# A nanobody against the response regulator SaeR

The starting design was a 118-residue nanobody modelled against SaeR, a DNA-binding response regulator from Bacillota. The structures and binding effects described here were computed, and only experiments could confirm them.

Target sequence: MDKNKRETLVNGKRIDLTIKEFDLLWLLASENKRVFSKSELLERVWGYEYDGDANTINVHIFHLREKLQVSDDVPVFIKTVWGLGYKFEMEVTE

Starting nanobody: QVQLQESGGGLVQAGGSLRLSCAASGTDLRDLIVGWYRQAPGKERELVAGIITKNITIYADSVKSRFTISRDNAKNTVYLQMNSLKPEDTAVYYCAALRRGRGLSAYWGQGTQVTVSS

Folding the sequences together gives this model.
């Protein structure tokens, strides 16, 4: 339990992510630009035993996005790919 | 050929500080997700701190407020500043850099020993 509990900072500001929100962030960020379907995200983060509403992922993505946006100058990292799912997108231009 | 070299480990008394360095060759760390992991004897390797982007850093709860991860782009080096060290922090510390867009594949360093005595 404690090994999965983590503190996340965005531009030095502490944000409080739930365990599921953190796991989503880490999974998405670990495969930059890869599109994950909603069912894949549910399976990878909630496990094979999860049989709840697929809308659970939409709600978690919404909260994760909101928490990451601590100020207007933070890039939008988590993108919706309509009809397909979600991805983490980081552009390194410098 | 990517190589990561950790340094800065050693023996320190509880309450002391150490700064670990992870110097990279063969890749630019600025473009990679970089993490510090540790493994104590008989335990699983655990993530201690990570830089996901220049905007997002993460820390294990056990080290929050005591450890700080940072990156020096000019030296292609990632640091872990460890303050208020406890005997529980005793472990081999590893630097890892995830390859962009390549799943969970990572480059690993050889590790550096940190020993905290009471």
């Amino acid at each position: 339990m404690d090994k999965n509990k983590r503190e996340t900072l965005v531009n030095g500001k502490r944000i409080d992510l739930t365990i599921k929100e953190f796991d989503l962030l880490w999974l998405l960020a670990s495969e930059n630009k890869r599109v994950f379907s909603k069912s894949e995200l549910l399976e990878r983060v909630w496990g094979y035993e999860y049989d709840g509403d697929a809308n659970t992922i939409n709600v978690h993505i919404f909260h994760l996005r909101e928490k990451l946006q601590v100020s207007d100058d933070v890039p939008v990292f988590i993108k919706t790919v309509w009809g397909l799912g979600y991805k983490f997108e980081m552009e390194v231009t410098e | 050929q990517v190589q990561l070299q950790e340094s800065g480990g050693g023996l320190v008394q509880a309450g002391g500080s150490l700064r670990l360095s992870c110097a990279a060759s063969g890749t630019d760390l600025r473009d990679l997700i970089v993490g510090w992991y540790r493994q104590a004897p008989g335990k699983e390797r655990e993530l201690v701190a990570g830089i996901i982007t220049k905007n997002i850093t993460i820390y294990a709860d056990s080290v929050k407020s005591r450890f700080t991860i940072s990156r020096d782009n000019a030296k292609n080096t990632v640091y872990l500043q460890m303050n208020s060290l406890k005997p529980e922090d005793t472990a081999v510390y590893y630097c890892a850099a995830l390859r962009r867009g390549r799943g969970l594949s990572a480059y690993w360093g050889q590790g550096t020993q940190v020993t905290v005595s009471s």

Numbering runs sequentially along each chain, without an antibody scheme. The nanobody's CDR2 and the framework after it lay along an edge of the target's sheet, where binder Asn55, Thr57, Tyr59 and Asp61 made backbone hydrogen bonds with target Asn11, Leu9, Glu7 and Lys5, respectively. Binder Ile52, Thr53, Ile56 and Ile58 covered a hydrophobic surface that included target Phe22, Leu25, Trp26, Phe77 and Phe88. CDR1 and CDR3 reached a helix end and loop around target Ser30 and Asn32.

Each variant was made from, and compared with, the best design at that point, called the working design. All mutations were in the nanobody.

## R99L

R99L left predicted affinity essentially unchanged and was not kept. Neither arginine nor leucine at this CDR3 position touched the target consistently. Nearby, binder Arg100 gained a contact with target Met90, while binder Asp31 lost one with target Val92.

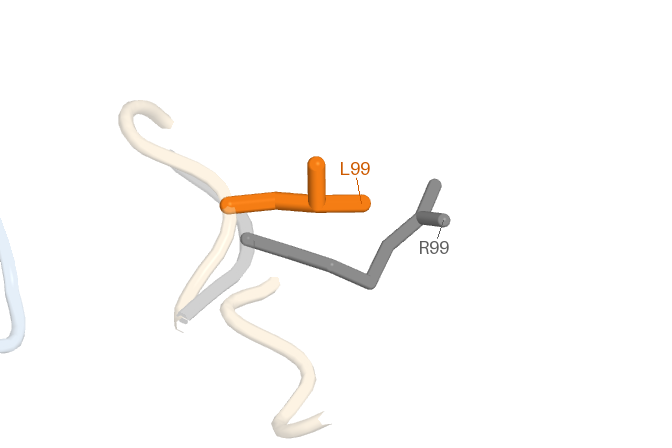
R99L, with no target residue close enough to draw; close-ups show the old side chain in gray, the new in orange and target residues in blue. In every panel, a dashed line is a polar contact in that particular model; the description keeps to bonds found in a majority of the models.

## I58M

I58M was expected to hurt binding severely. In CDR2, Ile58 had rested against target Thr8, Phe22 and Trp26, and the variant could not be placed reliably. Methionine is also hydrophobic, but it is unbranched and flexible, so this site may depend on isoleucine's compact shape.

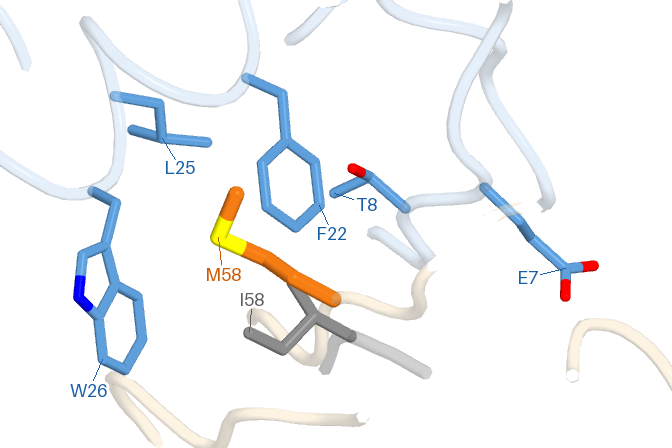
I58M beside target Thr8, Phe22, Leu25 and Trp26.

## T53S and L98K

Predicted affinity was lower with T53S and L98K, and the binding mode became uncertain. Serine removed a methyl group from a CDR2 residue that had touched target Phe77, Phe88 and Met90. Lysine put a charge in CDR3 where leucine had met target Ser30. Either loss of nonpolar character could have been responsible.

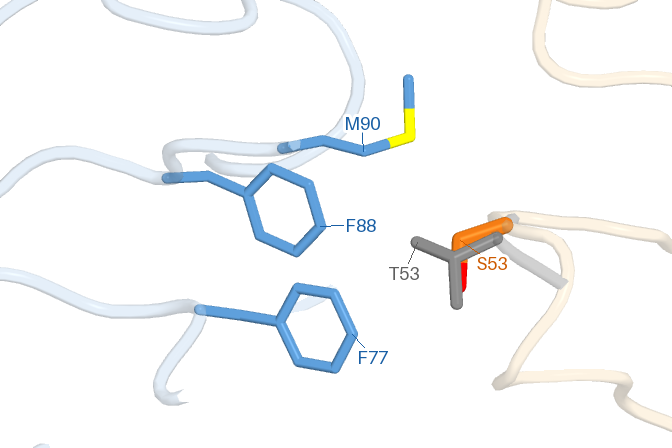
T53S near target Phe77, Phe88 and Met90.

## I58F and Y59S

Combining I58F with Y59S lowered predicted affinity. No dependable model of the complex emerged. Phenylalanine may have been too bulky for Ile58's place against target Phe22 and Trp26, while serine removed the ring with which binder Tyr59 had covered target Leu9. The two effects could not be separated.

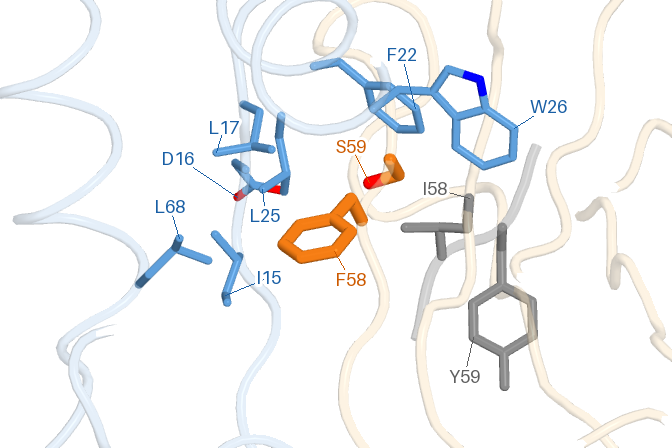
I58F and Y59S, with target Leu17, Phe22, Leu25 and Trp26 among the residues drawn.

## R100V

With R100V, predicted affinity was much lower. Arg100 in CDR3 had lain against target Asn32, and without it the nanobody had no well-defined position. The short, branched valine may have lacked the reach needed here.

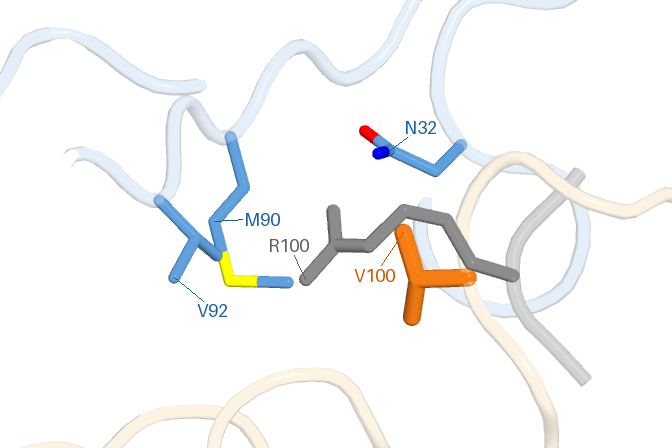
R100V laid onto the earlier design's pose, near target Asn32, Met90 and Val92.

## Y59W and L104I

The pair Y59W and L104I was expected to hurt considerably. Tyr59 had paired with the backbone of target Glu7 and touched target Leu9, whereas Leu104 in CDR3 only grazed target Ser30. The larger indole might have crowded the strand pairing, but the variant's placement was unreliable and an effect of L104I could not be excluded.

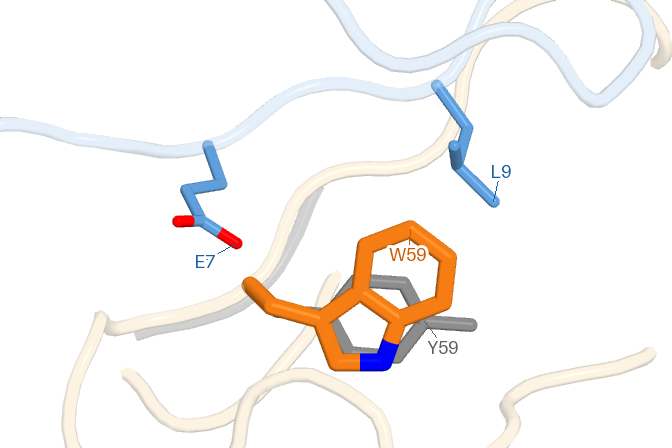
Y59W beside target Glu7 and Leu9.

## I56P and T57L

Predicted affinity fell sharply with I56P and T57L. Ile56 had contacted target Phe77, and Thr57 had bonded through its backbone to target Leu9. Proline lacks an amide hydrogen and restricts the backbone, and leucine favors strands less than threonine does. Either might have disturbed this stretch of CDR2, though no trustworthy structure showed how.

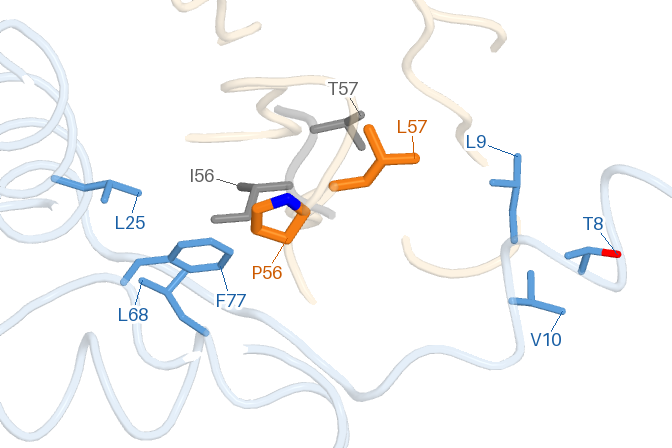
I56P and T57L near target Thr8, Leu9, Val10 and Phe77.

## I56V

I56V alone gave a much lower predicted affinity and left the binding mode unresolved. Valine keeps isoleucine's branching but is one carbon shorter. The size of the loss suggested that the full side chain was needed to fill the space against target Phe77.

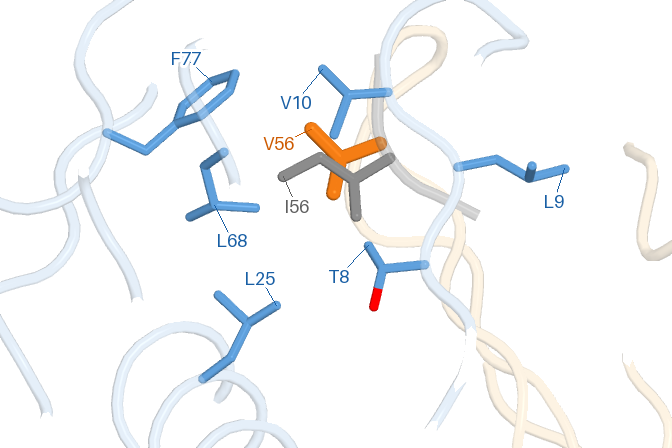
I56V among target Val10, Leu25, Leu68 and Phe77.

## G103K

A large drop in predicted affinity followed G103K. Gly103 in CDR3 had only brushed target Ser30 and Glu31, so lost contacts hardly explained it. The loop may have needed glycine's small size or backbone freedom, but the variant could not be modelled with confidence.

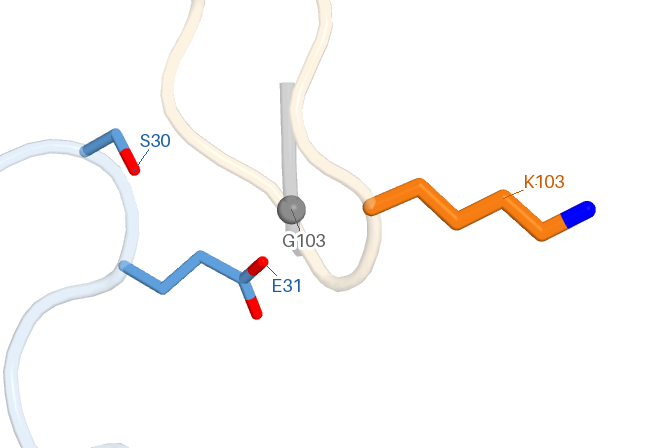
G103K near target Ser30 and Glu31.

## R100Y and A106T

R100Y with A106T was expected to help, and the variant became the working design. Where arginine had touched target Asn32, tyrosine spread across target Ser30, Glu31 and Asn32. Position 106 made no lasting contact with either side chain. The broad ring was a plausible source of the gain, although this variant could not apportion credit.

Contacts also shifted elsewhere. Binder Ile52 reached target Phe88, binder Ile58 exchanged target Thr8 for Arg6, and binder Asp61 came near the like-charged target Glu7. Binder Asp31 and Leu47 lost their contacts with target Val92 and Arg6, respectively.

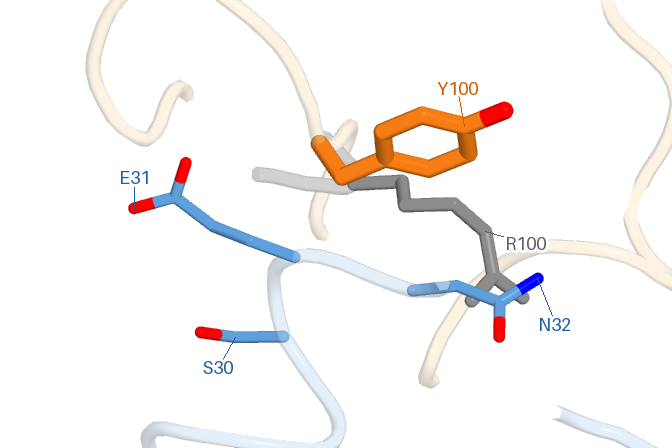
R100Y beside target Ser30, Glu31 and Asn32, with the old binder laid onto the new pose.

## L98I

Predicted affinity was higher with L98I, which was carried forward. In the working design, Leu98 had touched target Trp26 and Ser30, while isoleucine retained only the Trp26 contact. The contacts alone did not explain the gain. Branching nearer the backbone may have improved the fit against the indole or steadied CDR3.

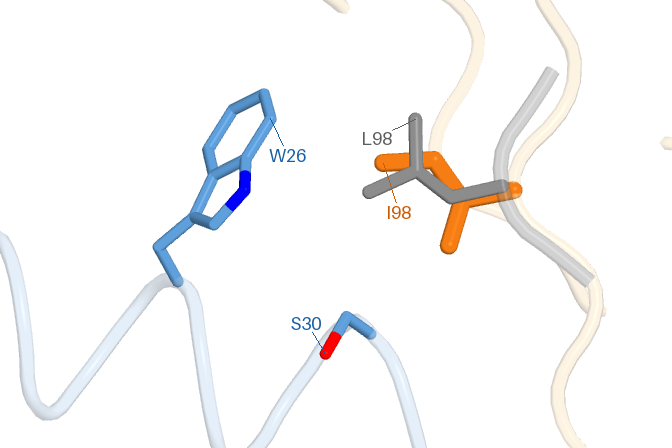
L98I beside target Trp26 and Ser30.

## I33K and I98A

Together, I33K and I98A were expected to hurt badly. Ile33 in CDR1 had covered target Trp26, Ala29 and Ser30, but lysine reached only Trp26, and Ala98 lost steady contact altogether. Binder Ile52 also shifted from target Phe88 to Trp26, and binder Ile58 from target Arg6 to Thr8. Thinner hydrophobic cover over the helix was a likely cause, to which either mutation could have contributed.

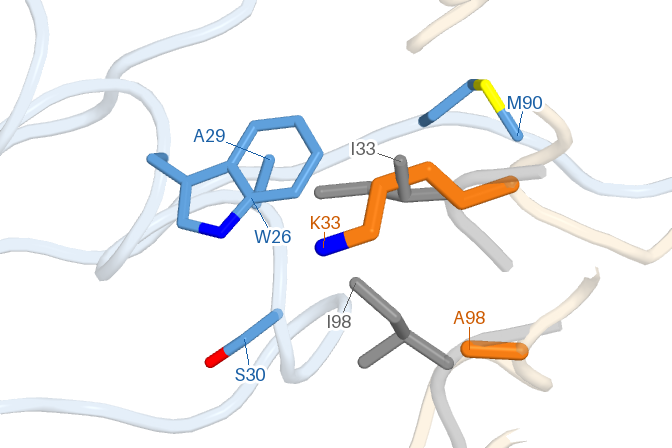
I33K and I98A near target Trp26, Ala29, Ser30 and Met90.

## I33L and I52L

The double mutation I33L and I52L made predicted affinity far lower, with no convincing placement on the target. Ile33 had lain on the target helix around Ala29, and Ile52 had bridged target Leu25 and Phe88. Leucine matches isoleucine in size and is similarly hydrophobic, so branching probably mattered at one or both positions.

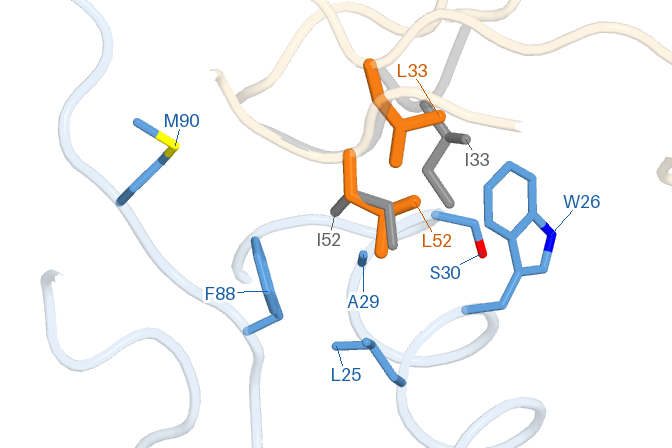
I33L and I52L near target Leu25, Trp26, Ala29, Ser30 and Phe88.

## Y100R

Restoring arginine with Y100R lowered predicted affinity greatly. Tyr100 had rested on target Ser30 in the working design. Arginine instead hydrogen-bonded to the backbone of target Ala29 and touched target Asn32 and Met90, while binder Ile52 lost target Phe88. The new bond may not have repaid the cost of partly burying a charge. Because Thr106 remained, this variant showed that tyrosine itself was favored over arginine in this background.

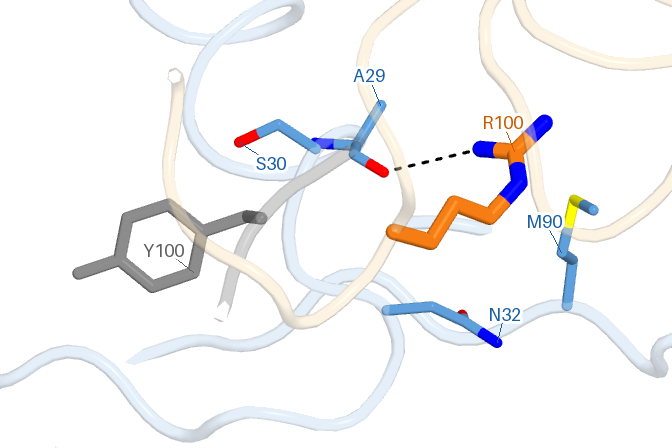
Y100R near target Ala29, Ser30, Asn32 and Met90, with the old binder laid onto the new pose.

## N55K

N55K was expected to hurt substantially, and the modelled complex became doubtful. Asn55 in CDR2 had bonded to target Asn11 through both backbone and side chain, and had touched target Phe77. A long, charged lysine probably could not reproduce the short amide's hydrogen-bond geometry.

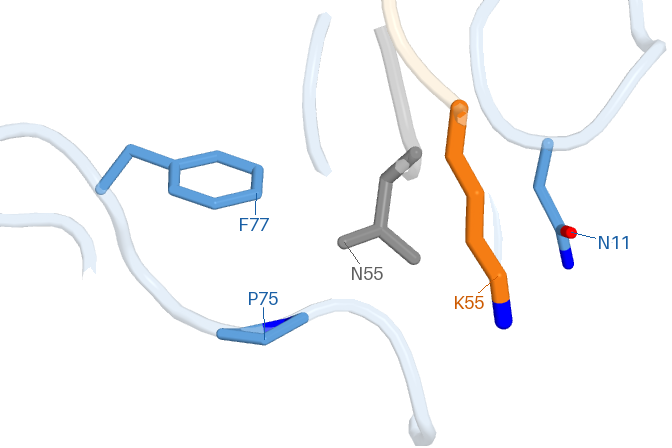
N55K near target Asn11, Pro75 and Phe77.

## Y100M

Y100M raised predicted affinity and gave the new working design. Methionine kept tyrosine's contact with target Ser30 and added target Trp26, while its backbone accepted a hydrogen bond from target Arg44. Set beside the valine, arginine and tyrosine results, this suggested that the site favored a long, uncharged side chain, especially one flexible enough to settle against the indole.

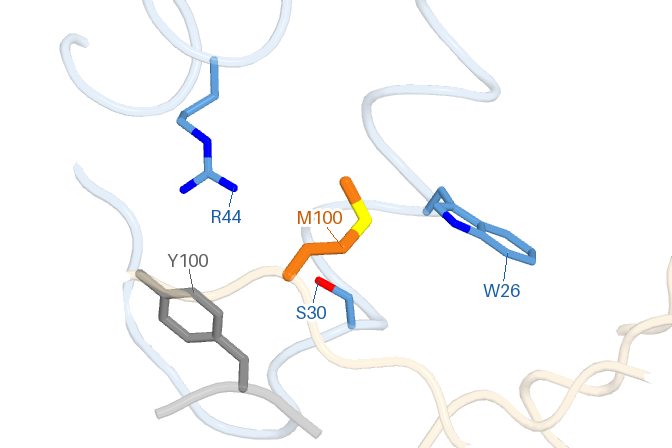
Y100M beside target Trp26, Ser30 and Arg44, with the old binder laid onto the new pose.

## Y59K

Predicted affinity was lower with Y59K. Lysine preserved both the backbone bond to target Glu7 and the contact with target Leu9, but binder Lys64 lost its contact with Glu7. Tyrosine's ring may have covered Leu9 better, or the added positive charge may have displaced Lys64.

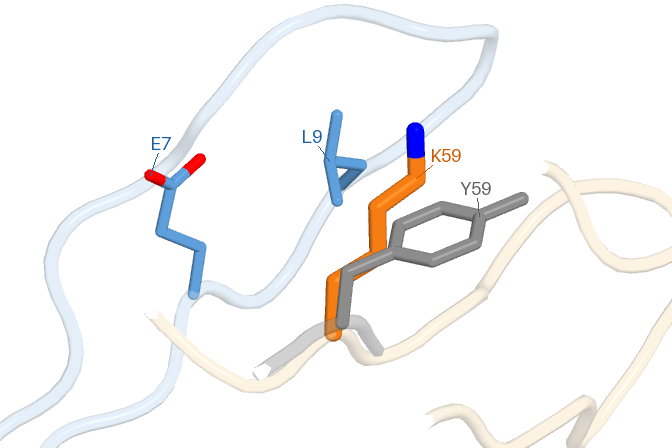
Y59K beside target Glu7 and Leu9.

## D31I and K54S

D31I combined with K54S was expected to hurt markedly, and the nanobody's position was no longer well defined. By this stage Asp31 in CDR1 was hydrogen-bonded to target Asn32, which an isoleucine side chain cannot do. Lys54 in CDR2 had only skimmed target Glu91, though serine removed any attraction between their charges. Neither mutation was tested alone.

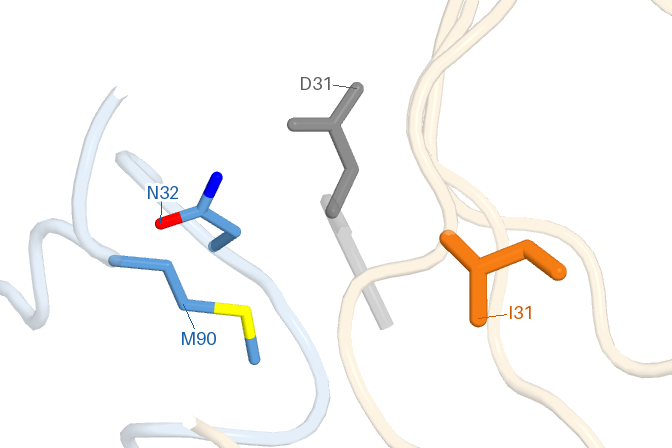
D31I laid onto the earlier design's pose, near target Asn32 and Met90.

## The resulting design

The best design carried L98I, R100M and A106T relative to the start. Its predicted affinity was much higher, and its interface was modelled with confidence. CDR2 was unchanged in sequence, while in CDR3 Ile98 and Met100 both met target Trp26 and the backbone of Gly101 bonded to target Glu31.

Final nanobody: QVQLQESGGGLVQAGGSLRLSCAASGTDLRDLIVGWYRQAPGKERELVAGIITKNITIYADSVKSRFTISRDNAKNTVYLQMNSLKPEDTAVYYCAAIRMGRGLSTYWGQGTQVTVSS

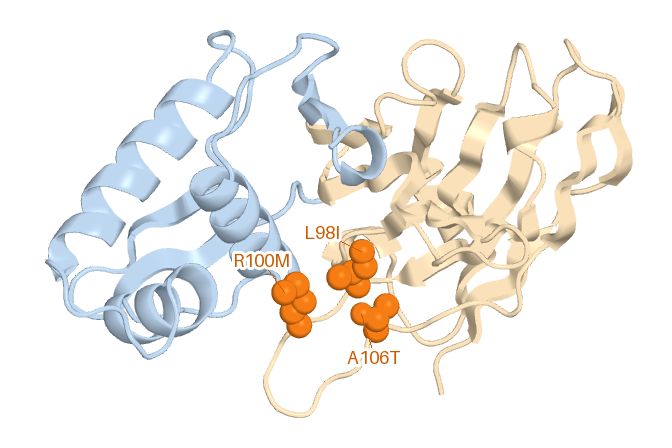
The whole final complex, with the target pale blue, the binder pale orange and side chains that differ from the start as orange spheres.

## What the target wants from a binder

The predictions favored a binder that paired its backbone with the target edge from Lys5 to Asn11, with asparagine at binder position 55 facing target Asn11 and tyrosine at 59 over target Leu9. On the adjoining hydrophobic surface they favored isoleucine at binder positions 56 and 58, where even similar side chains fared poorly. Binder Asp31, Ile33, Ile52 and Thr53 also carried the interface, although the case for keeping them rested on paired mutations.

Around target Trp26 and Ser30, the predictions favored isoleucine at binder position 98 and a long, uncharged residue at 100, with methionine the best of those tried. Binder position 99 tolerated leucine, and the value of Thr106 remained unknown. The changes to avoid, by these calculations, were shortening or reshaping the closely fitted CDR2 isoleucines, putting valine or arginine at 100, and introducing lysine at 55, 59 or 103.